Designing a minibinder for 2-amino-4-hydroxy-6-hydroxymethyldihydropteridine pyrophosphokinase

The target is 2-amino-4-hydroxy-6-hydroxymethyldihydropteridine pyrophosphokinase, with this sequence: MVKQEIYVALGSNLGDRLANIRKAIELMKGEGIEIIDESSIYETEPVGYKEQGWFLNSVVKGKTELSPGRLWKRLEKIEKSIGKEREIKWGPRIIDLDILFYENKILNGKQLQIPHSELHKRKFVLVPLEEIALELVHPVLKKTISELLRDLKDNSQVELLLRQ

The binder starts as: MSEEFREYLRRLRRRYSGPNYRVELRYDPEDERYYIIDVFYREDEDSRFKNTLRIRVRAEYLSQ

Computed backbone of the complex, before any changes:
């Protein structure tokens, strides 16, 4: 009965990237996730495999009655629904959906880590996340998103993409 | 300036409105198709400002 506050990161660097993100958000609504707020969409330089195209990235704030494990499976279902099999590890993705936070829970499973293990190292996560998570404090690092962003040593380029 | 960008900029300036923040909007000297939003932060009034966030924005968003 009690809905849990969540944050989910979205990324796409293959196909119609904007349409992929928009479709993912619509599908979340049908999978037991109430969308409370959406960040702006940013175009960002790829991390890791640099030969791939630039990403579009955003973050959503939501509420759900789904457990962390069930949420993870529903997001995986949405990913498969929008995209094809992943062909290259670390390579181009039609859509990525990552749980960033699930309330203040700390989960360290083999397949699911909450808070997301890399979020504090990635400008393409922190920039959109800060936009909608003014008072969020990382339960392990004990820092706000703004503090994490200010400490970040990531000089990758970020561009605002507005819906037209 | 588009309505969407005006709202984006309003939210951004509100987030970084304290005396330890500065927000600057300037033309991209390397690419006339863009403007740059720079956010600067300092820990206190005795510290120097440092650039902590740089966002590139299409110039067309400002021309509406």
């Amino acid at each position: 009965m009690v809905k849990q506050e969540i944050y989910v990161a979205l990324g796409s660097n293959l196909g119609d990237r904007l349409a992929n993100i928009r479709k993912a958000i619509e599908l979340m609504k049908g999978e037991g996730i109430e969308i409370i707020d959406e960040s702006s969409i940013y175009e960002t330089e790829p991390v890791g495999y640099k030969e791939q195209g630039w990403f579009l990235n955003s973050v959503v704030k939501g509420k759900t009655e789904l457990s962390p494990g069930r949420l993870w499976k529903r997001l995986e279902k949405i990913e498969k629904s929008i995209g094809k099999e992943r062909e290259i590890k670390w390579g181009p993705r039609i859509i990525d959906l990552d749980i960033l936070f699930y309330e203040n829970k700390i989960l360290n499973g083999k397949q699911l880590q909450i808070p997301h293990s890399e979020l504090h190292k990635r400008k393409f996560v922190l920039v959109p996340l800060e936009e909608i998570a003014l008072e969020l404090v990382h339960p392990v690092l004990k820092k706000t998103i703004s503090e994490l962003l200010r400490d970040l040593k990531d000089n990758s380029q970020v561009e605002l993409l507005l819906r037209q | 300036m588009s309505e969407e960008f005006r709202e984006y900029l309003r939210r951004l300036r509100r987030r970084y409105s304290g005396p330890n923040y500065r927000v600057e909007l300037r033309y991209d000297p390397e690419d006339e198709r863009y403007y740059i939003i720079d956010v600067f932060y300092r820990e206190d009034e005795d510290s120097r400002f440092k650039n902590t966030l740089r966002i590139r924005v299409r110039a067309e968003y400002l021309s509406q």

All structures here are computer models, and all effects on binding are predicted from them rather than measured.

Are the binder replacements E4Y, Y8S, R15K and R58Y likely to hurt the interaction with the target? Yes, a large loss is predicted, so the starting design remains the baseline. In it, Glu4, Tyr8 and Arg15 of the binder's first helix rest on target Leu162, Tyr42 and Glu130 respectively, while Arg58 in its third strand forms a salt bridge with target Glu159. The variant cannot be placed reliably, but losing both an aromatic ring and a charge pair is a plausible cause.

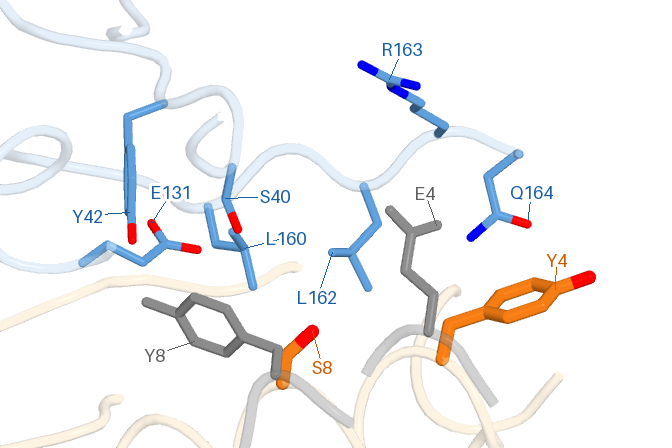
Y8S and E4Y are overlaid on the earlier pose near target Tyr42 and Leu162, with old side chains gray, new ones orange and target residues blue. The close-ups each come from a single predicted structure, whose polar contacts are dashed; the discussion ignores those that don't recur across predictions.

Does pairing E4A with R15Q help or hurt? It hurts badly in the prediction. Ala4 still touches target Leu162 but gives up the packing and backbone hydrogen bond at target Arg163. Gln15 bonds to the backbone of target Glu130 but leaves Glu131. Shorter side chains and a lost positive charge beside these glutamates may both matter.

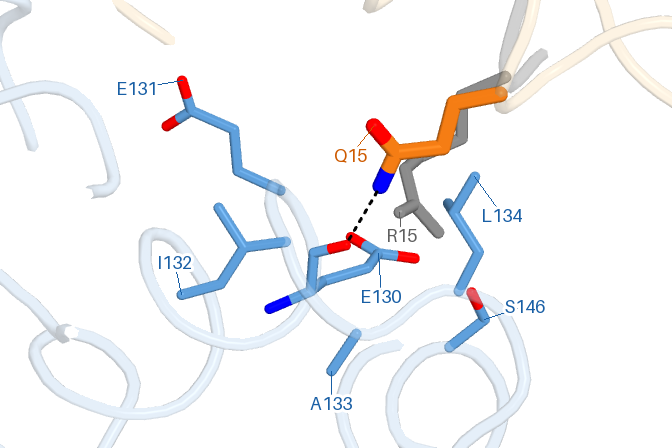
R15Q is shown beside target Glu130, Glu131 and Leu134.

Would R11P with R56Y disrupt binding? Yes, the model expects severe disruption and finds no dependable pose. Binder Arg11 only grazes target Glu131, but proline there could distort the first helix. Binder Arg56, in the third strand, pairs its backbone with target Val158 and Leu160 and its charge with Glu159. Tyrosine cannot supply that charge.

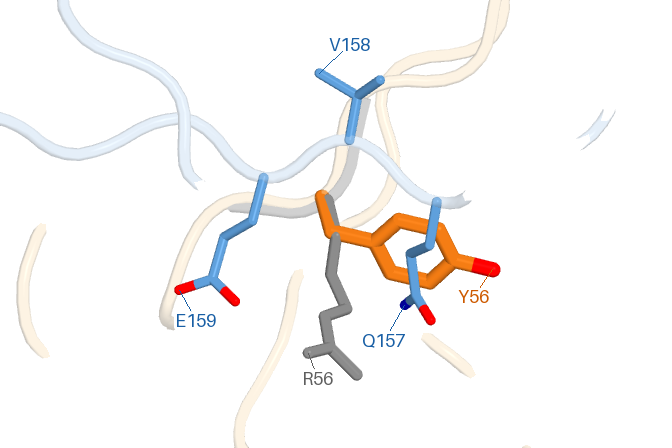
R56Y is overlaid on the earlier pose by target Gln157, Val158 and Glu159.

Suppose we swap in L53N and R56H. Is that an upgrade? No, it is a steep predicted downgrade, with no trustworthy placement. Asparagine puts a polar group where the binder's third strand meets hydrophobic target Leu149. Histidine, shorter than arginine and mostly neutral, is probably a poor partner for target Glu159.

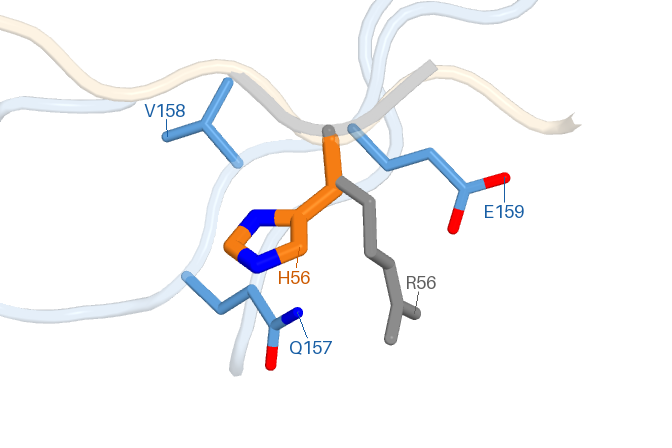
R56H is overlaid on the earlier pose by target Gln157, Val158 and Glu159.

Are E4Y and Y61F likely to harm the interaction? Yes, it is predicted to weaken. Tyr4 gains a hydrogen bond to target Ser40 but loses the one to the Arg163 backbone. Phe61, in the binder's closing loop, still lies against target Leu162 but lacks the hydroxyl that bonded to its backbone. Binder Arg56 also loses its salt bridge, so the cost may be shared.

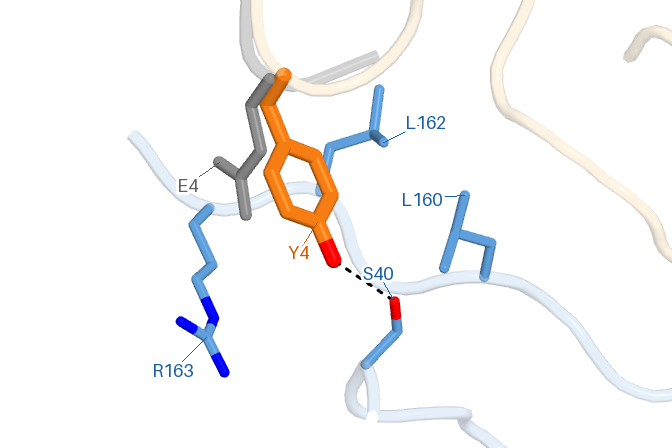
E4Y is shown with target Ser40, Leu162 and Arg163.

Do Y8N and R58H help or hurt? They are predicted to hurt greatly, leaving the binder's position uncertain. Asparagine can form hydrogen bonds, but it has no ring to cover target Tyr42 and Leu160 as binder Tyr8 does. Histidine at 58 probably forfeits the salt bridge to target Glu159.

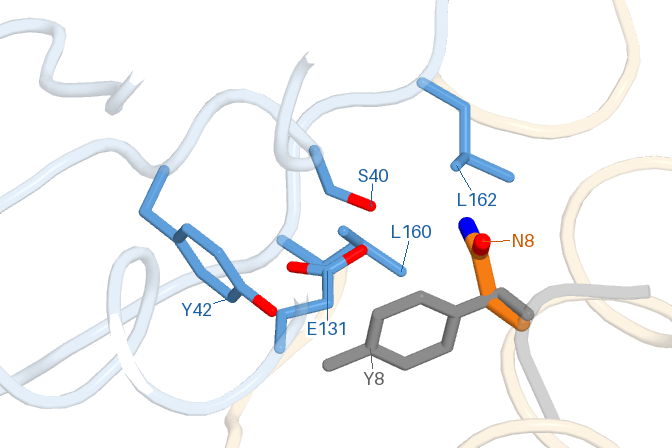
Y8N is overlaid on the earlier pose near target Tyr42 and Leu160.

Would E4Q with Y16F disrupt binding? No, predicted binding improves, and this becomes the baseline. Gln4 keeps the contact with target Leu162 and the bond to the Arg163 backbone, so a negative charge seems unnecessary there. Phe16, in the loop after the helix, stays against target Glu130 without tyrosine's hydrogen bond. Binder Leu53 also reaches target Val127, which may help, though neither replacement can be credited separately.

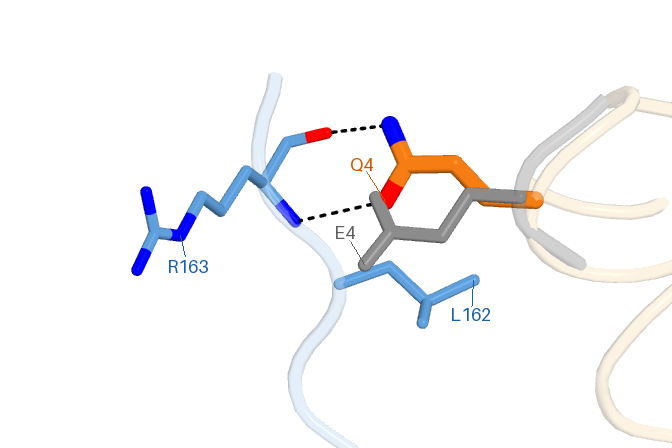
E4Q is shown with target Leu162 and Arg163.

Suppose we try F16H and R48P. Would that be an upgrade? No, the prediction is more of a wash, and the baseline stays. His16 trades packing against target Glu130 for a hydrogen bond to it, while binder Arg15 loses its packing there. Binder loop position 48 has no lasting target contact with either side chain.

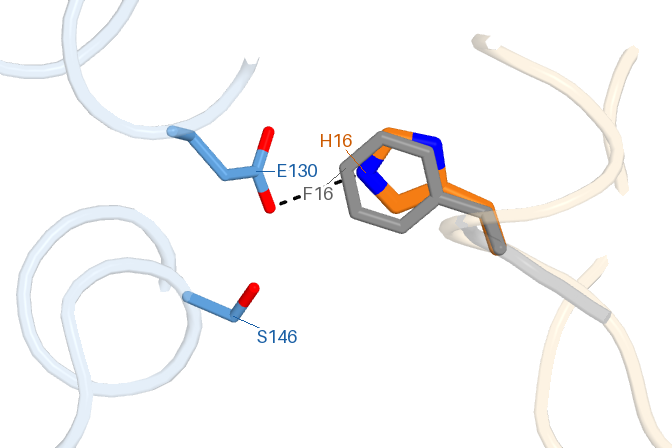
F16H is shown near target Glu130 and Ser146.

Are R14K and K50R likely to hurt? No, the modelled interaction stays about the same. Both replacements preserve a positive charge. Position 14 in the binder's helix makes no consistent contact, and Arg50 in its third strand merely brushes target Arg150.

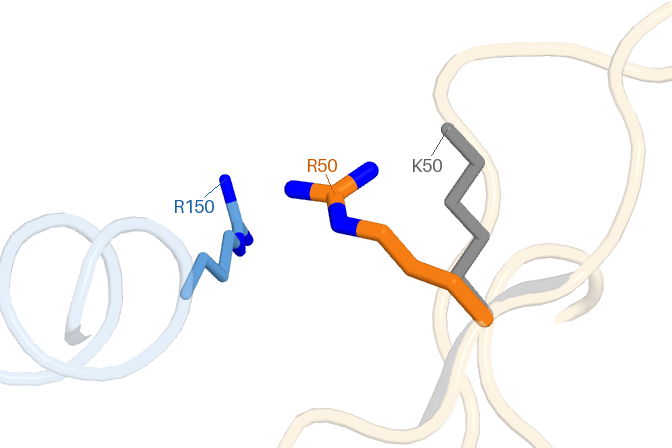
K50R is shown beside target Arg150.

Does combining R15V with Y61F help or hurt? It hurts considerably in the model, and the binder shifts. Arg15 in the baseline forms a salt bridge with target Glu130. Small, uncharged Val15 cannot, and it sits by target Glu130, Ser146 and Arg150. Phe61 loses the bond to the target Leu162 backbone, and binder Gln4 and Phe5 slip off target Leu162 and Leu160. A new salt bridge from binder Arg11 to target Glu130 apparently cannot compensate.

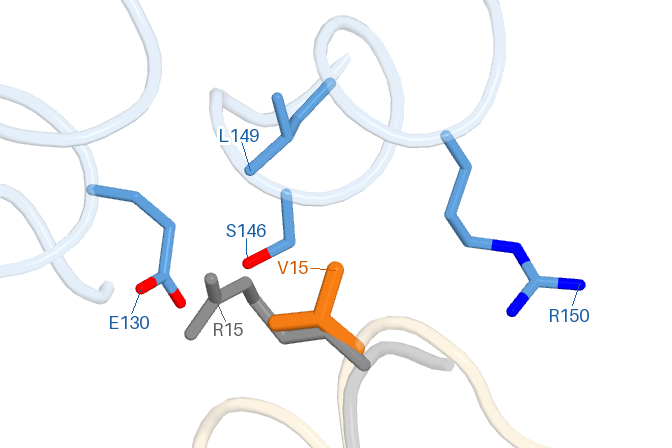
R15V is shown near target Glu130, Ser146 and Arg150, with the old binder overlaid on the new pose.

Would Y8L, T52D, I55W and R56K disrupt binding? Yes, the predicted damage is large, and no convincing pose emerges. Leu8 lacks the hydroxyl that bonds to target Tyr42, and bulky Trp55 may crowd the spot where binder Ile55 meets target Tyr42 and Leu160. Asp52 beside target Arg150 and Lys56 beside target Glu159 look suitable in charge, but this step cannot separate their effects.

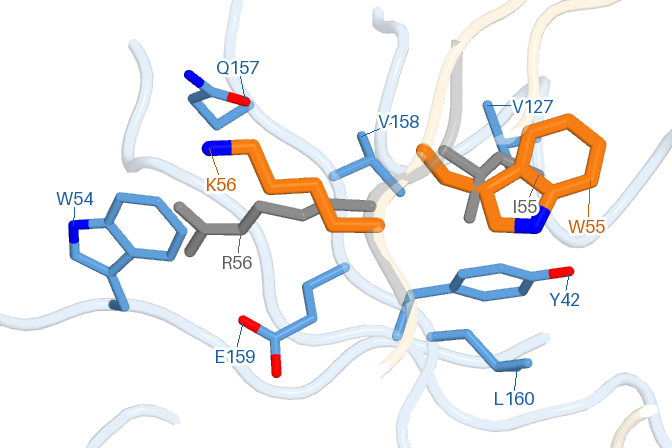
R56K and I55W are overlaid on the earlier pose near target Tyr42, Glu159 and Leu160.

Suppose we introduce F16H, Y34R, I36L and T52V. Is that an upgrade? Yes, a predicted upgrade, and all four carry forward into the baseline. In the binder's second strand, Tyr34 simply lay against target Glu159, whereas Arg34 adds a salt bridge. His16 both touches and hydrogen-bonds to target Glu130, Val52 keeps threonine's contact with target Arg150, and Leu36 stays off the interface. Binder Val57 and Tyr61 also gain contacts with target Leu160. The new charge pair is an attractive explanation, but it is not tested alone.

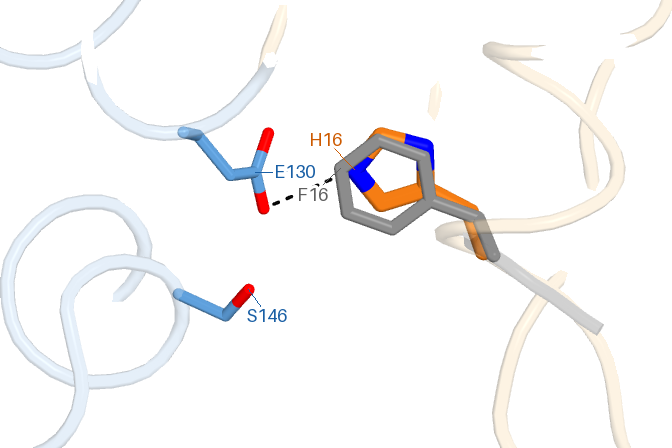
F16H is shown near target Glu130 and Ser146.

Are Y8R and R58Y likely to hurt the interaction? Yes, the predicted loss is severe, with no reliable arrangement. Arg8 brings charge to the largely hydrophobic patch of target Tyr42 and Leu160, while Tyr58 removes charge beside target Glu159. Each appears mismatched to its surroundings.

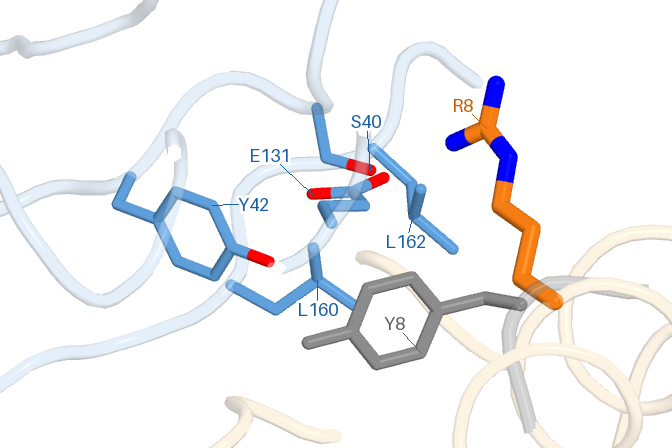
Y8R is overlaid on the earlier pose near target Ser40, Tyr42 and Leu160.

Do R15Y, R34Q, K50R and Y61H help or hurt? Together they are predicted to hurt a great deal. Tyr15 spreads across target Glu130, Glu131 and Leu134, and Arg50 bonds to the target Arg150 backbone. However, neutral Gln34 loses the salt bridge to target Glu159, and His61 loses the bonds to the target's Leu160 and Leu162 backbone. The added contacts seem a poor exchange for these polar links.

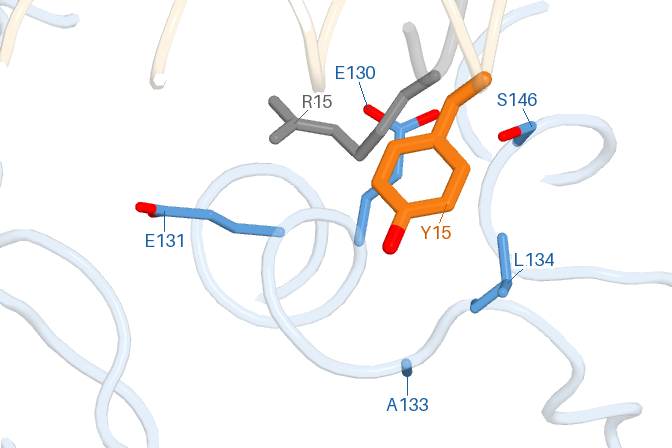
R15Y is shown with target Glu130, Glu131 and Leu134.

Would E45P with K50R disrupt binding? No, predicted binding looks undisturbed, and the baseline is kept. Pro45 lies in a binder loop that does not engage the target. Arg50 bonds to the target Arg150 backbone, while binder His16 and Tyr61 lose some packing.

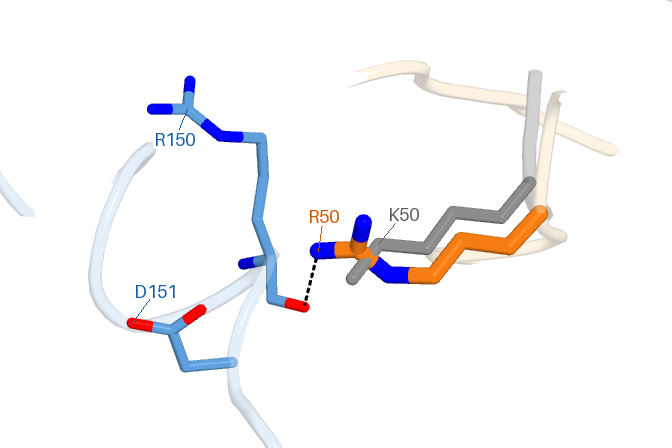
K50R is shown near target Arg150 and Asp151.

Suppose R14K and K50R go into the present baseline. Is that an upgrade? No, the model again calls it a wash. Lys14 makes no stable contact, and Arg50 reaches the target Arg150 backbone. An extra hydrogen bond need not improve a design, perhaps because water can satisfy the same groups.

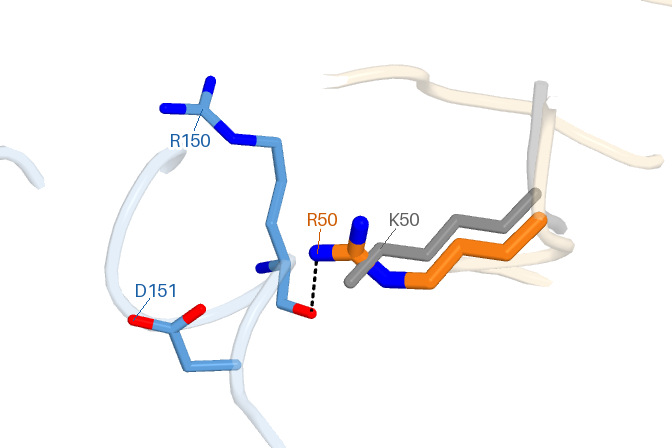
K50R is shown with target Arg150 and Asp151.

Are S2L, H16Y, R34Y and F40Y likely to hurt? Yes, weaker binding is predicted. Tyr16 contacts target Glu130 much as histidine does, and neither Leu2 near the binder's start nor Tyr40 in its second strand holds on to the target. Tyr34 gives up the salt bridge to target Glu159, which supports a role for arginine without proving it.

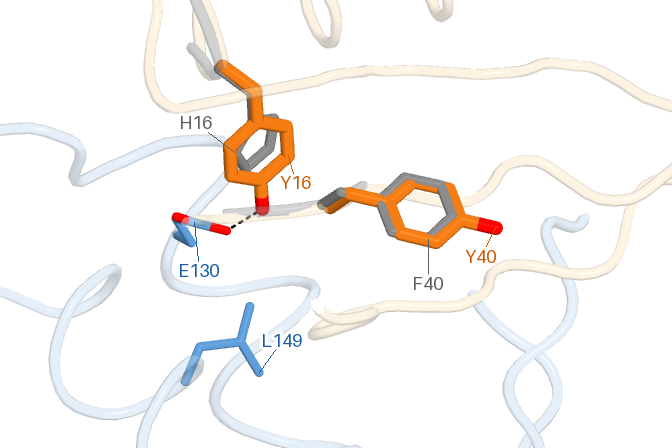
H16Y and F40Y are shown with target Glu130 and Leu149.

Do R54E and S63E help or hurt? Neither, in the prediction, so they are not kept. Arg54 in the binder's third strand only skims target Val158. Glu54 makes a backbone hydrogen bond with target Lys123, while binder Ile55 leaves target Tyr42, and these changes may cancel. Glu63, in the binder's tail, stays clear of the target.

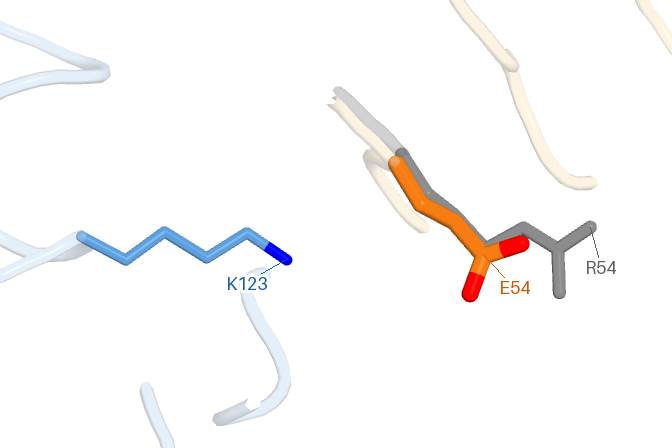
R54E is shown beside target Lys123.

Would Y41F with K50R disrupt binding? No, modelled binding is essentially unchanged, and the baseline stands. Phe41 in the binder's second strand lies against target Arg150 as tyrosine does, suggesting that the hydroxyl is dispensable. Arg50 again bonds to that residue's backbone without evident benefit.

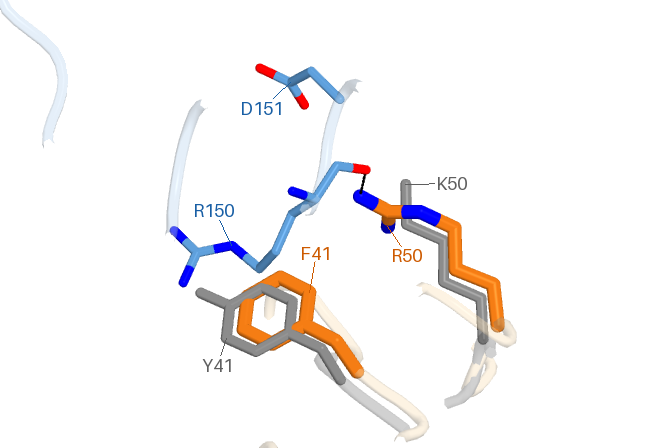
K50R and Y41F are shown near target Arg150 and Asp151.

The best design, predicted to bind better than the start, carries E4Q, Y16H, Y34R, I36L and T52V: MSEQFREYLRRLRRRHSGPNYRVELRYDPEDERRYLIDVFYREDEDSRFKNVLRIRVRAEYLSQ

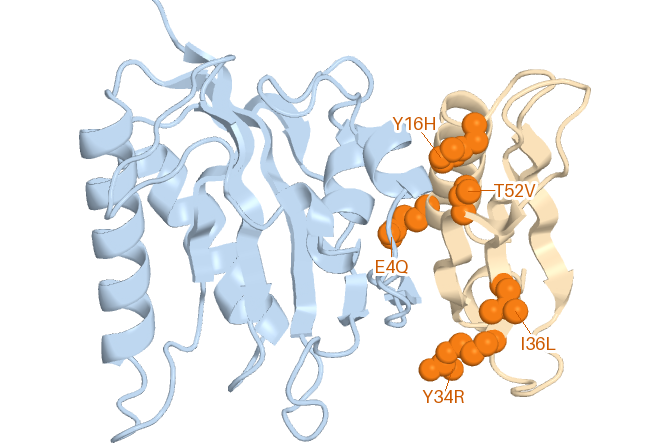
The final complex shows the target in pale blue and the binder in pale orange, with side chains that differ from the start as orange spheres.

The predictions favor a binder built around the target's strand from Val158 to Leu160. Binder Arg56 pairs with its backbone and joins Arg34 and Arg58 in offering positive charge to target Glu159. Nearby, binder Phe5, Tyr8, Ile55 and Val57 cover the patch formed by target Tyr42, Leu160 and Leu162. Tyrosine suits binder positions 8 and 61, where it both packs and forms hydrogen bonds, and glutamine suits position 4, where it reaches the target Arg163 backbone.

Beside target Glu130 and Glu131, the models favor keeping binder Arg15, while position 16 accepts histidine or phenylalanine. Binder Leu53 supplies a hydrophobic partner for target Leu149, and Tyr21, an aromatic ring at 41 and Val52 meet target Arg150.

The predictions argue against removing positive charge around target Glu159, putting proline in the binder's first helix, or replacing binder Tyr8, Arg15, Arg56 or Tyr61. Because these replacements always come in groups, the warnings are inferences about individual positions.